The target is the bacterial UPF0102 protein OP8BY_2147: MEKDKVGSLPFGRWGEDIAAEYLEKKGFRILDRHFQFHHTEIDLVAHDGQYLVFIEVKTRSSGDFGCPEEAITERKKAHLRRAAEGYLYLNQLNNIDCRFDVISILFSDGQPPAIEHLVNAFE

The starting binder is a nanobody: EVQLVESGGGLVQPGGSLTLSCAASGFTFSEAILAWYRQAPGKKRELVAGITTSGATGYMDSVKGRFTISRDNAKNSVYLQMNSLRAEDTAVYYCAALVDPDFDEQYWGQGTLVTVSS

A model of the two together, with the target as the first chain:
Amino acid sequence: MEKDKVGSLPFGRWGEDIAAEYLEKKGFRILDRHFQFHHTEIDLVAHDGQYLVFIEVKTRSSGDFGCPEEAITERKKAHLRRAAEGYLYLNQLNNIDCRFDVISILFSDGQPPAIEHLVNAFE
Amino acid sequence: EVQLVESGGGLVQPGGSLTLSCAASGFTFSEAILAWYRQAPGKKRELVAGITTSGATGYMDSVKGRFTISRDNAKNSVYLQMNSLRAEDTAVYYCAALVDPDFDEQYWGQGTLVTVSS
């Protein structure tokens, strides 16, 4: 496993823990966290009804000059697709409805953490 | 009626320790994310530490390694152990409970003052 990104993130990996709790309260069932396949990874894997959802969690701090959430690069999308294919292969899953979601968390001074959930962010 | 009551604040010397407590009622404590915030005079209130329902914790950089958040669901209480206190830790500390999936609903205590001074 590559060294995690805890040292460069606001509040370490707590953003992923918050995202998981958010999803569970919305009725998702978390299946895996920090799933790795070769040199790719997925932050969360969950069920949302009949969908198997692969989730990227992004955290930002209020000191980030108000930048809007960056779009997922094509390289990152390819990474996530490879990891998702690995998940399906290892769990012997075929012909299952899948999607990719992004959860963005902003840790602001003086405010509760702000969560943005982009359902079906790419194919 | 939701209530969050902080206690344990006081005057302490630099390098000292305090334990803050927050007793909660009026909501399902085990299903809430708990947090401590603080507000120094003339400053915005800031998140200090948080703990999820599963016990996963997060800390602001300036307190990491010095402060420890914990929860006791049987006592409906959340705690903040503060060690190696510094003058910049002087603030009113607030307990908060986040009970909505979108974190739109957050309950606050009245605060407890911590003063770090020689």

The site is a helical face of the target and the strands and loops beside it. Numbering runs sequentially along each chain, with no antibody scheme. The target offers a hydrophobic patch (Phe11, Trp14, Ile18, Tyr22, Phe107, Ile115), an acidic stripe (Asp17, Glu21, Glu24), the basic pair Lys25 and Lys26, and a loop from Asp109 to Pro113. The binder's CDR2 lies along Trp14, Asp17 and Glu21, its CDR3 reaches Ile18, Lys26, Pro112 and Ile115, and its framework meets Phe11, Phe107 and Gly110. All structures here are models, and the effects on binding are predicted from them rather than measured.

Thr52Phe + Asp100Val gives a large predicted loss against the starting design. In CDR2, Thr52 sits against target Trp14, Asp17 and Glu21, whereas Asp100 in CDR3 only grazes target Lys25. The mutant cannot be placed reliably on the target. A phenyl ring may be too big for the threonine's niche, but the two substitutions cannot be separated.

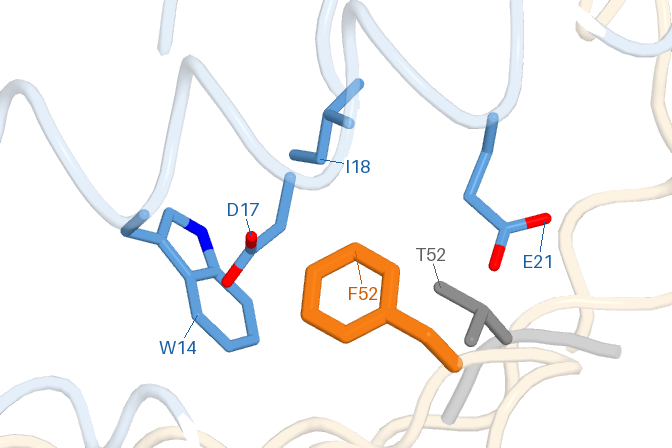
Thr52Phe beside target Trp14, Asp17, Ile18 and Glu21, with the old side chain in gray, the new one in orange and the target's residues in blue. Here and below, any dashes link polar atoms that lie close in one sampled model; a bond that most other predictions lack is treated as absent in the text.

Thr53Arg + Ala56Gly + Pro101Arg ranks about level with the start. In CDR2, Arg53 keeps the backbone hydrogen bond to target Glu21 and forms salt bridges with Glu21 and Glu24, but brings its positive charge close to target Lys25. Gly56 still bonds to target Trp14 through its backbone while giving up the packing against Asp17. In CDR3, Arg101 hydrogen-bonds to the backbone of target Lys25. The benefits and costs may simply cancel.

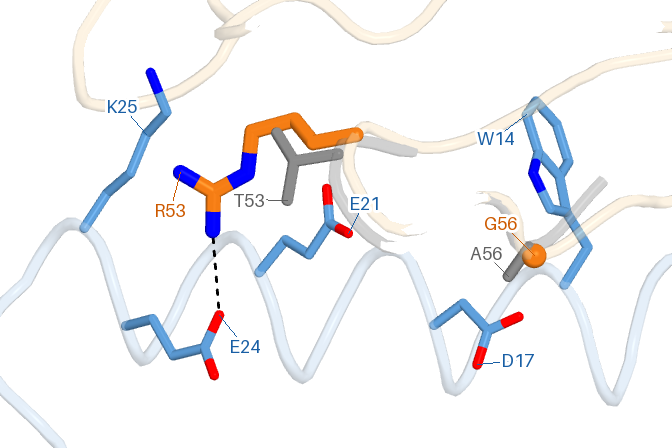
Thr53Arg and Ala56Gly with target Trp14, Asp17, Glu21, Glu24 and Lys25.

Ile33Lys + Gly58Tyr ranks far lower than the start. Ile33 in CDR1 rests on target Trp14, and Gly58 in CDR2 lies just within reach of target Phe11 and Trp14. No dependable binding mode emerges for the mutant. A charge against the hydrophobic patch and a large ring where there was no side chain are both plausible causes.

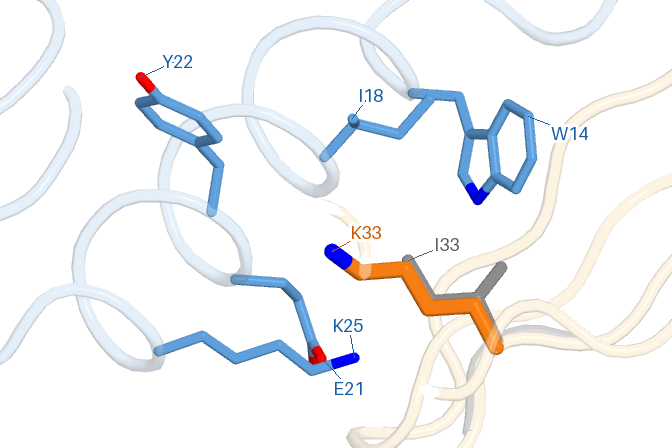
Ile33Lys, laid onto the earlier design's pose, near target Trp14, Ile18 and Glu21.

Thr53Asn + Ser54Asn brings a predicted loss. In the start, the backbones of both binder residues hydrogen-bond to target Glu21, as does the Thr53 hydroxyl. Asn53 keeps a side-chain bond, but the backbone bonds disappear and Asn54 finds no lasting partner. The carboxylate seems to be held best when this turn's main chain takes part.

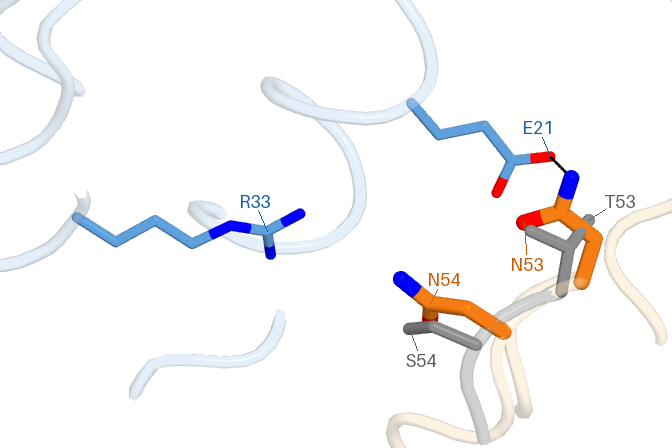
Thr53Asn and Ser54Asn with target Glu21 and Arg33.

Thr53Arg + Pro101Glu leaves the ranking essentially unchanged. Binder Arg53 again keeps its backbone bond and pairs with target Glu21, and again sits near the like charge of target Lys25. Glu101 leans on that lysine, which the proline only brushed. The added contacts bring no net advantage, and the start remains the best design so far.

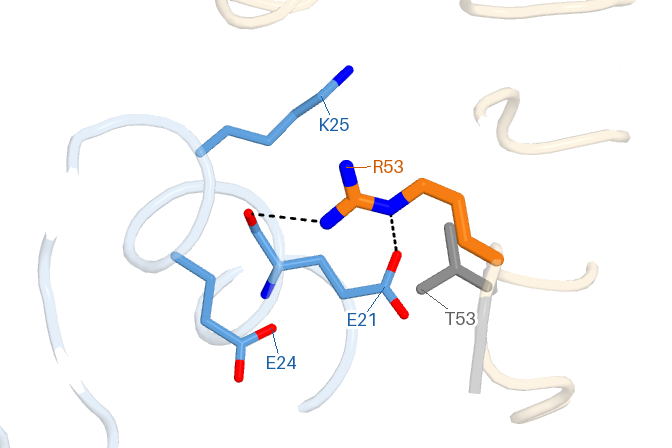
Thr53Arg among target Glu21, Glu24 and Lys25.

Ser54Lys + Phe103Trp produces a large predicted gain and becomes the best design so far. Binder Lys54 trades the serine's backbone bond for packing along target Glu21 and a salt bridge to Glu24, a natural match for the acidic stripe. In CDR3, Phe103 touched target Ile18 and Ile115, while the broader indole spreads over Ile18, Glu21, Tyr22 and Lys25. Binder Ile33 also reaches target Ile18, and the backbone of binder Pro101 bonds to target Lys25. This mutant alone cannot say which substitution matters more.

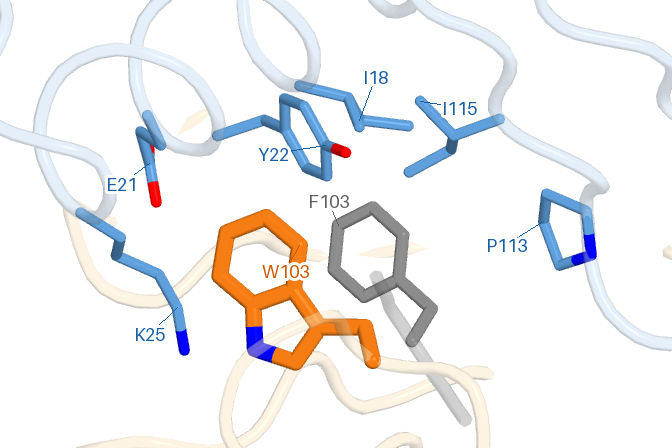
Phe103Trp with target Ile18, Glu21, Tyr22, Lys25 and Ile115.

Thr53Ser + Lys54Gly + Leu98Tyr falls far below that new best. The mutant has no trustworthy pose, so only the old contacts guide us. Glycine cannot make the salt bridge to target Glu24, and tyrosine may fit poorly where CDR3's Leu98 lay against target Pro112 and Pro113. Serine at least retains the threonine's hydroxyl.

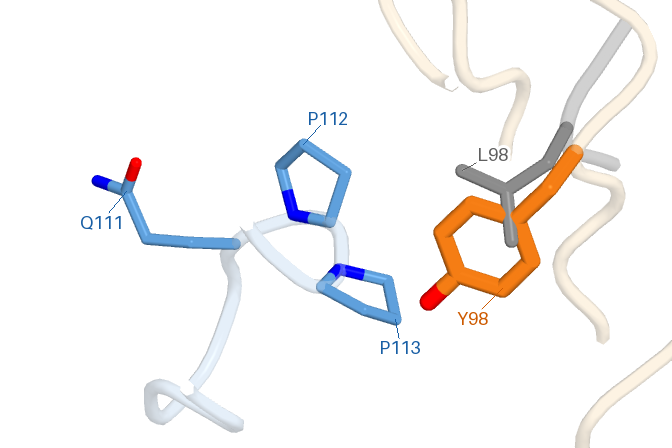
Leu98Tyr next to target Gln111, Pro112 and Pro113.

With Lys54His + Gly58Tyr + Pro101Tyr, the predicted loss is again large, and the modelled complex is too uncertain to read. Histidine, shorter and mostly neutral, is unlikely to replace the lysine's pairing with target Glu24, and removing the proline may reshape CDR3 near target Lys25. Both mutants carrying Tyr58 fare badly, which hints at crowding there without proving it.

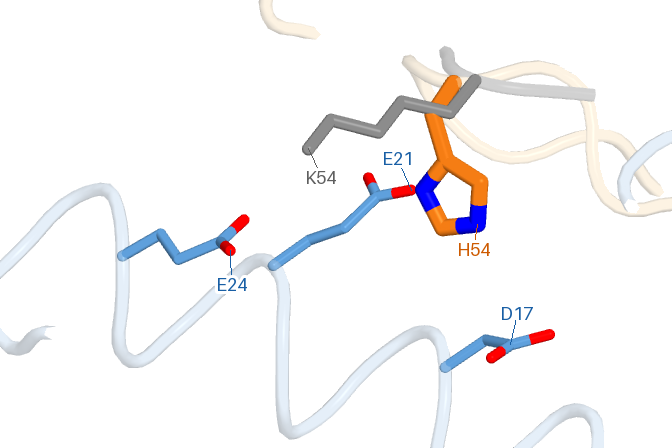
Lys54His with target Asp17, Glu21 and Glu24.

Gly58Ala + Trp103Phe ranks lower than the best design so far. The new methyl group meets target Phe11 and Trp14, but the framework's Met60 loses target Phe11 and its Leu47 loses target Phe107. Binder Phe103 lets go of target Ile18 and picks up Ile115. Even a small side chain at 58 may nudge the framework off the patch, although the ring change could contribute.

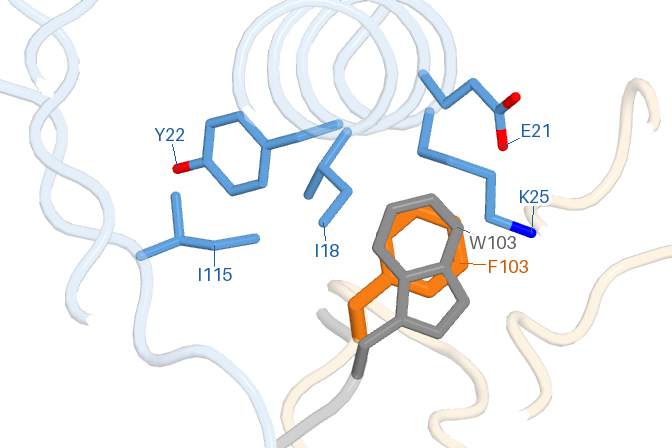
Trp103Phe against target Ile18, Glu21, Tyr22, Lys25 and Ile115.

A large predicted loss follows from Gly50Leu + Ala56Ile. Both original CDR2 residues are small and close to the helix: Gly50 skims target Trp14, while Ala56 bonds to that tryptophan through its backbone and touches target Asp17. The mutant settles into no convincing pose, perhaps because there is too little room for branched side chains.

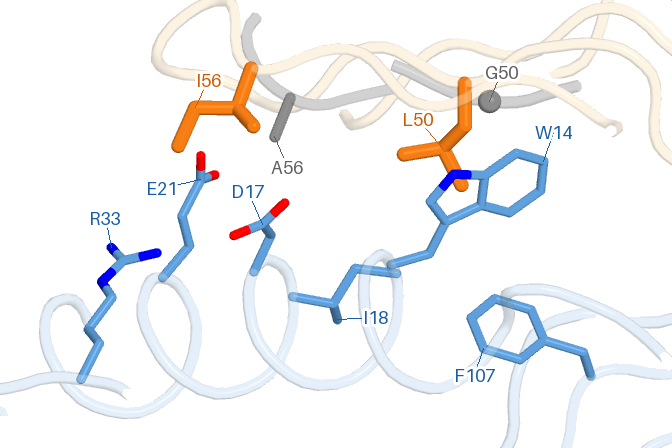
Ala56Ile and Gly50Leu near target Trp14, Asp17, Ile18 and Phe107.

Asp102Asn + Trp103Phe makes no appreciable difference to the ranking and is not kept. At binder position 102, the salt bridge to target Lys26 becomes a hydrogen bond, and Phe103 returns to target Ile18 and Ile115. That the design holds its place without the tryptophan suggests that Lys54 supplies much of the earlier gain.

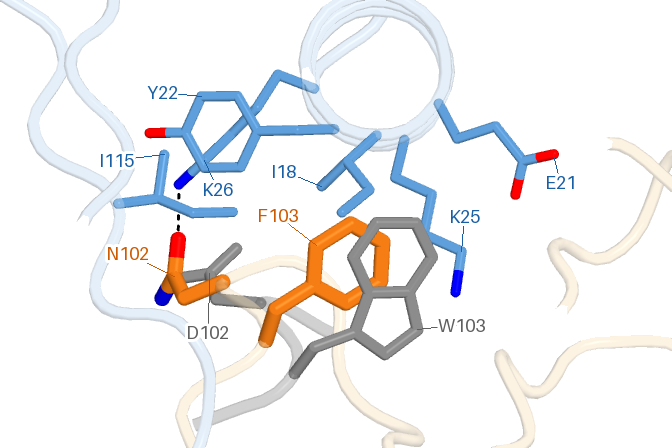
Trp103Phe and Asp102Asn with target Ile18, Tyr22, Lys26 and Ile115.

Pro101Glu + Trp103Phe + Gln106Thr also ranks about even with the best design so far. Binder position 101 loses its backbone bond to target Lys25, and Phe103 contacts target Glu21, Lys25 and Ile115 while leaving Ile18 and Tyr22. Thr106 rests on target Pro112 just as the glutamine did. This stretch of CDR3 appears fairly tolerant.

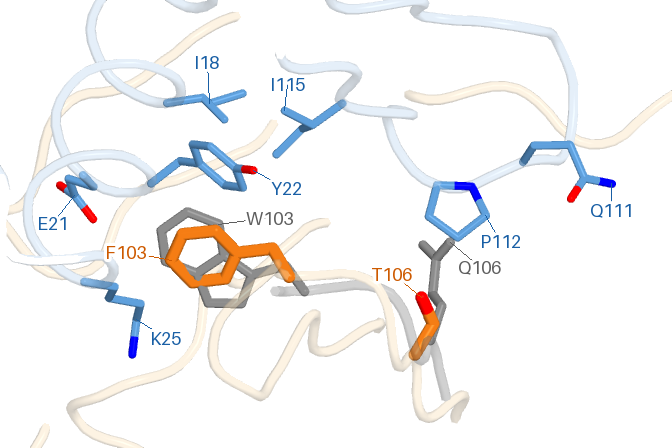
Trp103Phe and Gln106Thr with target Glu21, Lys25, Pro112 and Ile115.

Asp100Gly + Asp102Asn + Trp103Phe ranks higher, and all three substitutions are carried forward. Binder Asn102 now lies against target Tyr22 instead of pairing with Lys26, and Phe103 covers target Glu21, Tyr22, Lys25 and Ile115. Since Asp102Asn + Trp103Phe alone changes little, the gain points to Gly100, at least in this combination. Its contacts do not explain why, as glycine and aspartate both merely graze target Lys25. Extra backbone freedom may let the loop settle better.

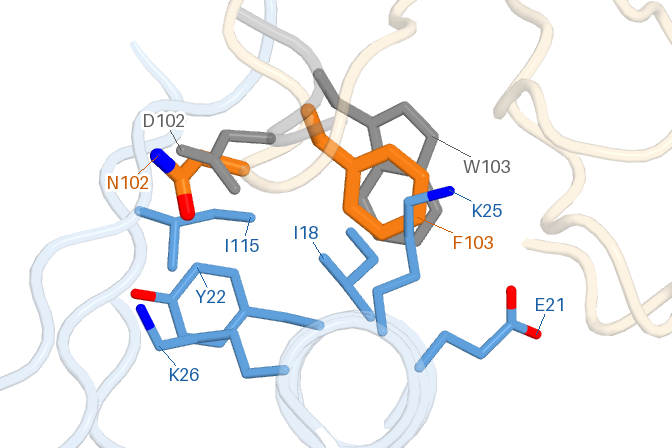
Trp103Phe and Asp102Asn beside target Glu21, Tyr22, Lys25, Lys26 and Ile115.

Phe103Trp + Gln106Thr adds a further predicted gain and takes over as the best design so far. The indole keeps the phenylalanine's partners and adds target Ile18, so it now spans the surface from the helix to Ile115 on the strand. Binder Thr106 stays on target Pro112, and Asn102 leaves target Tyr22. Fuller coverage of the hydrophobic patch is an attractive explanation, though the threonine may share the credit.

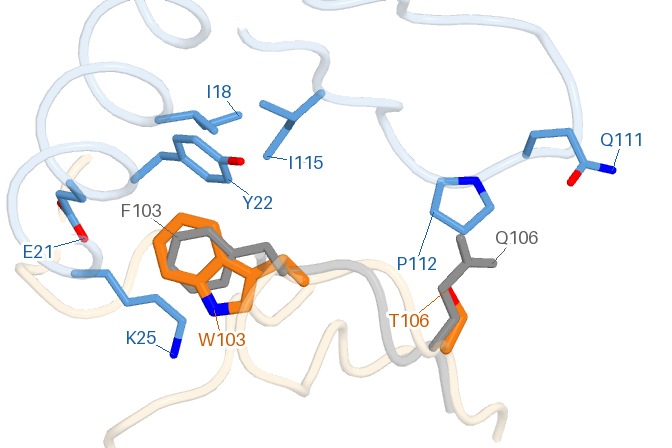
Phe103Trp and Gln106Thr with target Ile18, Tyr22, Pro112 and Ile115.

Ile33Leu + Gly50Tyr + Thr53Tyr drops far down the ranking. Binder Tyr50 now presses on target Trp14, while Leu33 and Thr52 lose contact with it, and the framework's Leu47 shifts onto it from target Phe11 and Phe107. Tyr53 lies over target Glu21 and Lys25 without the threonine's hydrogen bonds. The added bulk seems to disturb both the hydrophobic packing and the polar hold on Glu21.

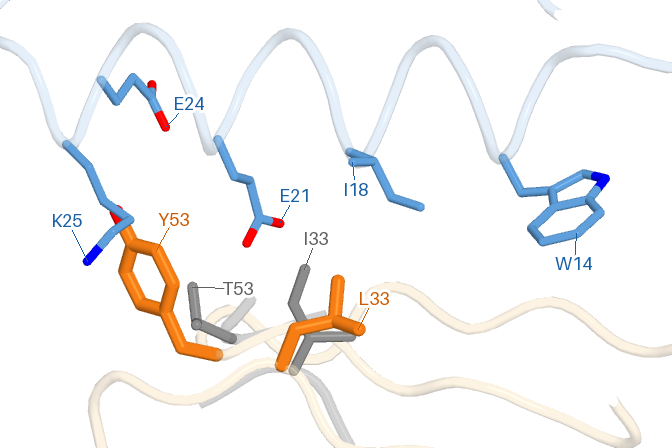
Thr53Tyr and Ile33Leu with target Trp14, Ile18, Glu21 and Lys25.

For Ile33Asn + Gly100Asn, the result is a large predicted loss, with no reliable placement on the target. Binder Ile33 had covered target Trp14 and Ile18, a surface poorly suited to an amide, and Asn100 removes the glycine linked to an earlier gain. As with Lys33, a polar residue here accompanies a steep fall, but neither is tested alone.

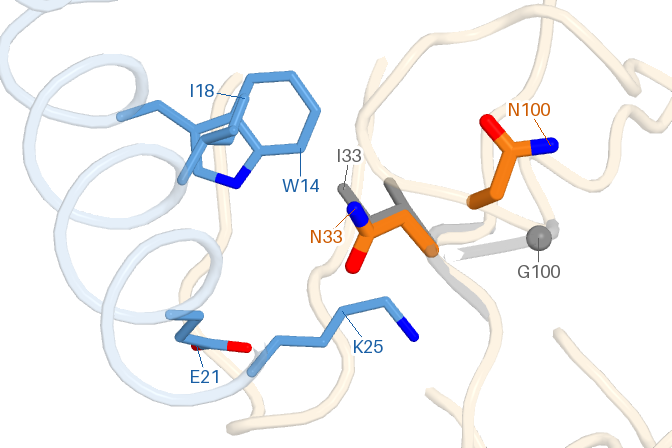
Ile33Asn and Gly100Asn, laid onto the earlier design's pose, near target Trp14, Ile18, Glu21 and Lys25.

Leu98Lys + Trp103Met ranks lower. Binder Lys98 preserves the packing on target Pro112 and Pro113 and adds a hydrogen bond to the Pro113 backbone. Met103 retains most of the tryptophan's partners but misses target Ile18. The new bond apparently cannot offset exchanging a rigid ring for a flexible chain, placing a charge against the prolines, or both.

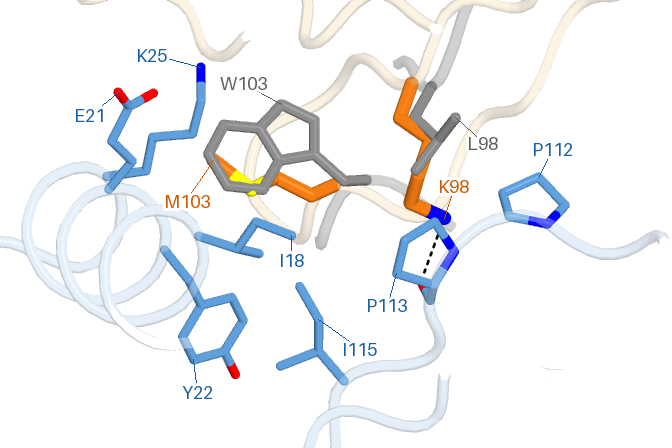
Trp103Met and Leu98Lys with target Ile18, Tyr22, Pro112, Pro113 and Ile115.

The best design overall carries Ser54Lys + Asp100Gly + Asp102Asn + Phe103Trp + Gln106Thr. It ranks far higher than the start, and its interface is modelled with confidence.

Its sequence is: EVQLVESGGGLVQPGGSLTLSCAASGFTFSEAILAWYRQAPGKKRELVAGITTKGATGYMDSVKGRFTISRDNAKNSVYLQMNSLRAEDTAVYYCAALVGPNWDETYWGQGTLVTVSS

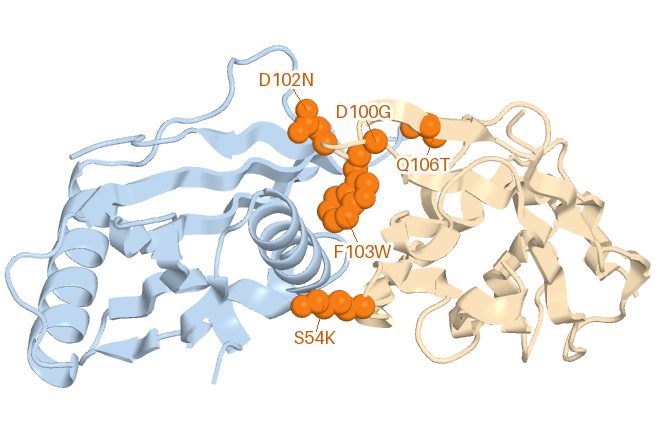
The whole final complex, with the target in pale blue, the binder in pale orange and the side chains that differ from the start as orange spheres.

The predictions favor a binder that meets the acidic stripe with a compact, hydrogen-bonding CDR2. Thr52, Thr53 and the backbone of the turn hold target Glu21, while Lys54 reaches target Glu24. A positive charge at binder position 53, closer to target Lys25, shows no advantage in the combinations tried.

Over the hydrophobic patch, they favor nonpolar side chains: binder Ile33 on target Trp14 and Ile18, Leu47 and Met60 around target Phe11, and an aromatic ring at 103. Phenylalanine serves there, though the top design has a tryptophan spanning target Ile18, Tyr22 and Ile115. Binder Leu98, Thr106 and Trp108 rest on the target's proline-containing loop, with Tyr37 and Arg45 hydrogen-bonding to its backbone. Glycine is preferred at binder position 100, and 102 need not be charged.

The things to avoid appear to be added bulk at binder positions 50, 52, 56 and 58, a polar residue at 33, and giving up Lys54 or the backbone bond from position 53 to target Glu21. Each of these cautions is inferred from mutants carrying several substitutions at once.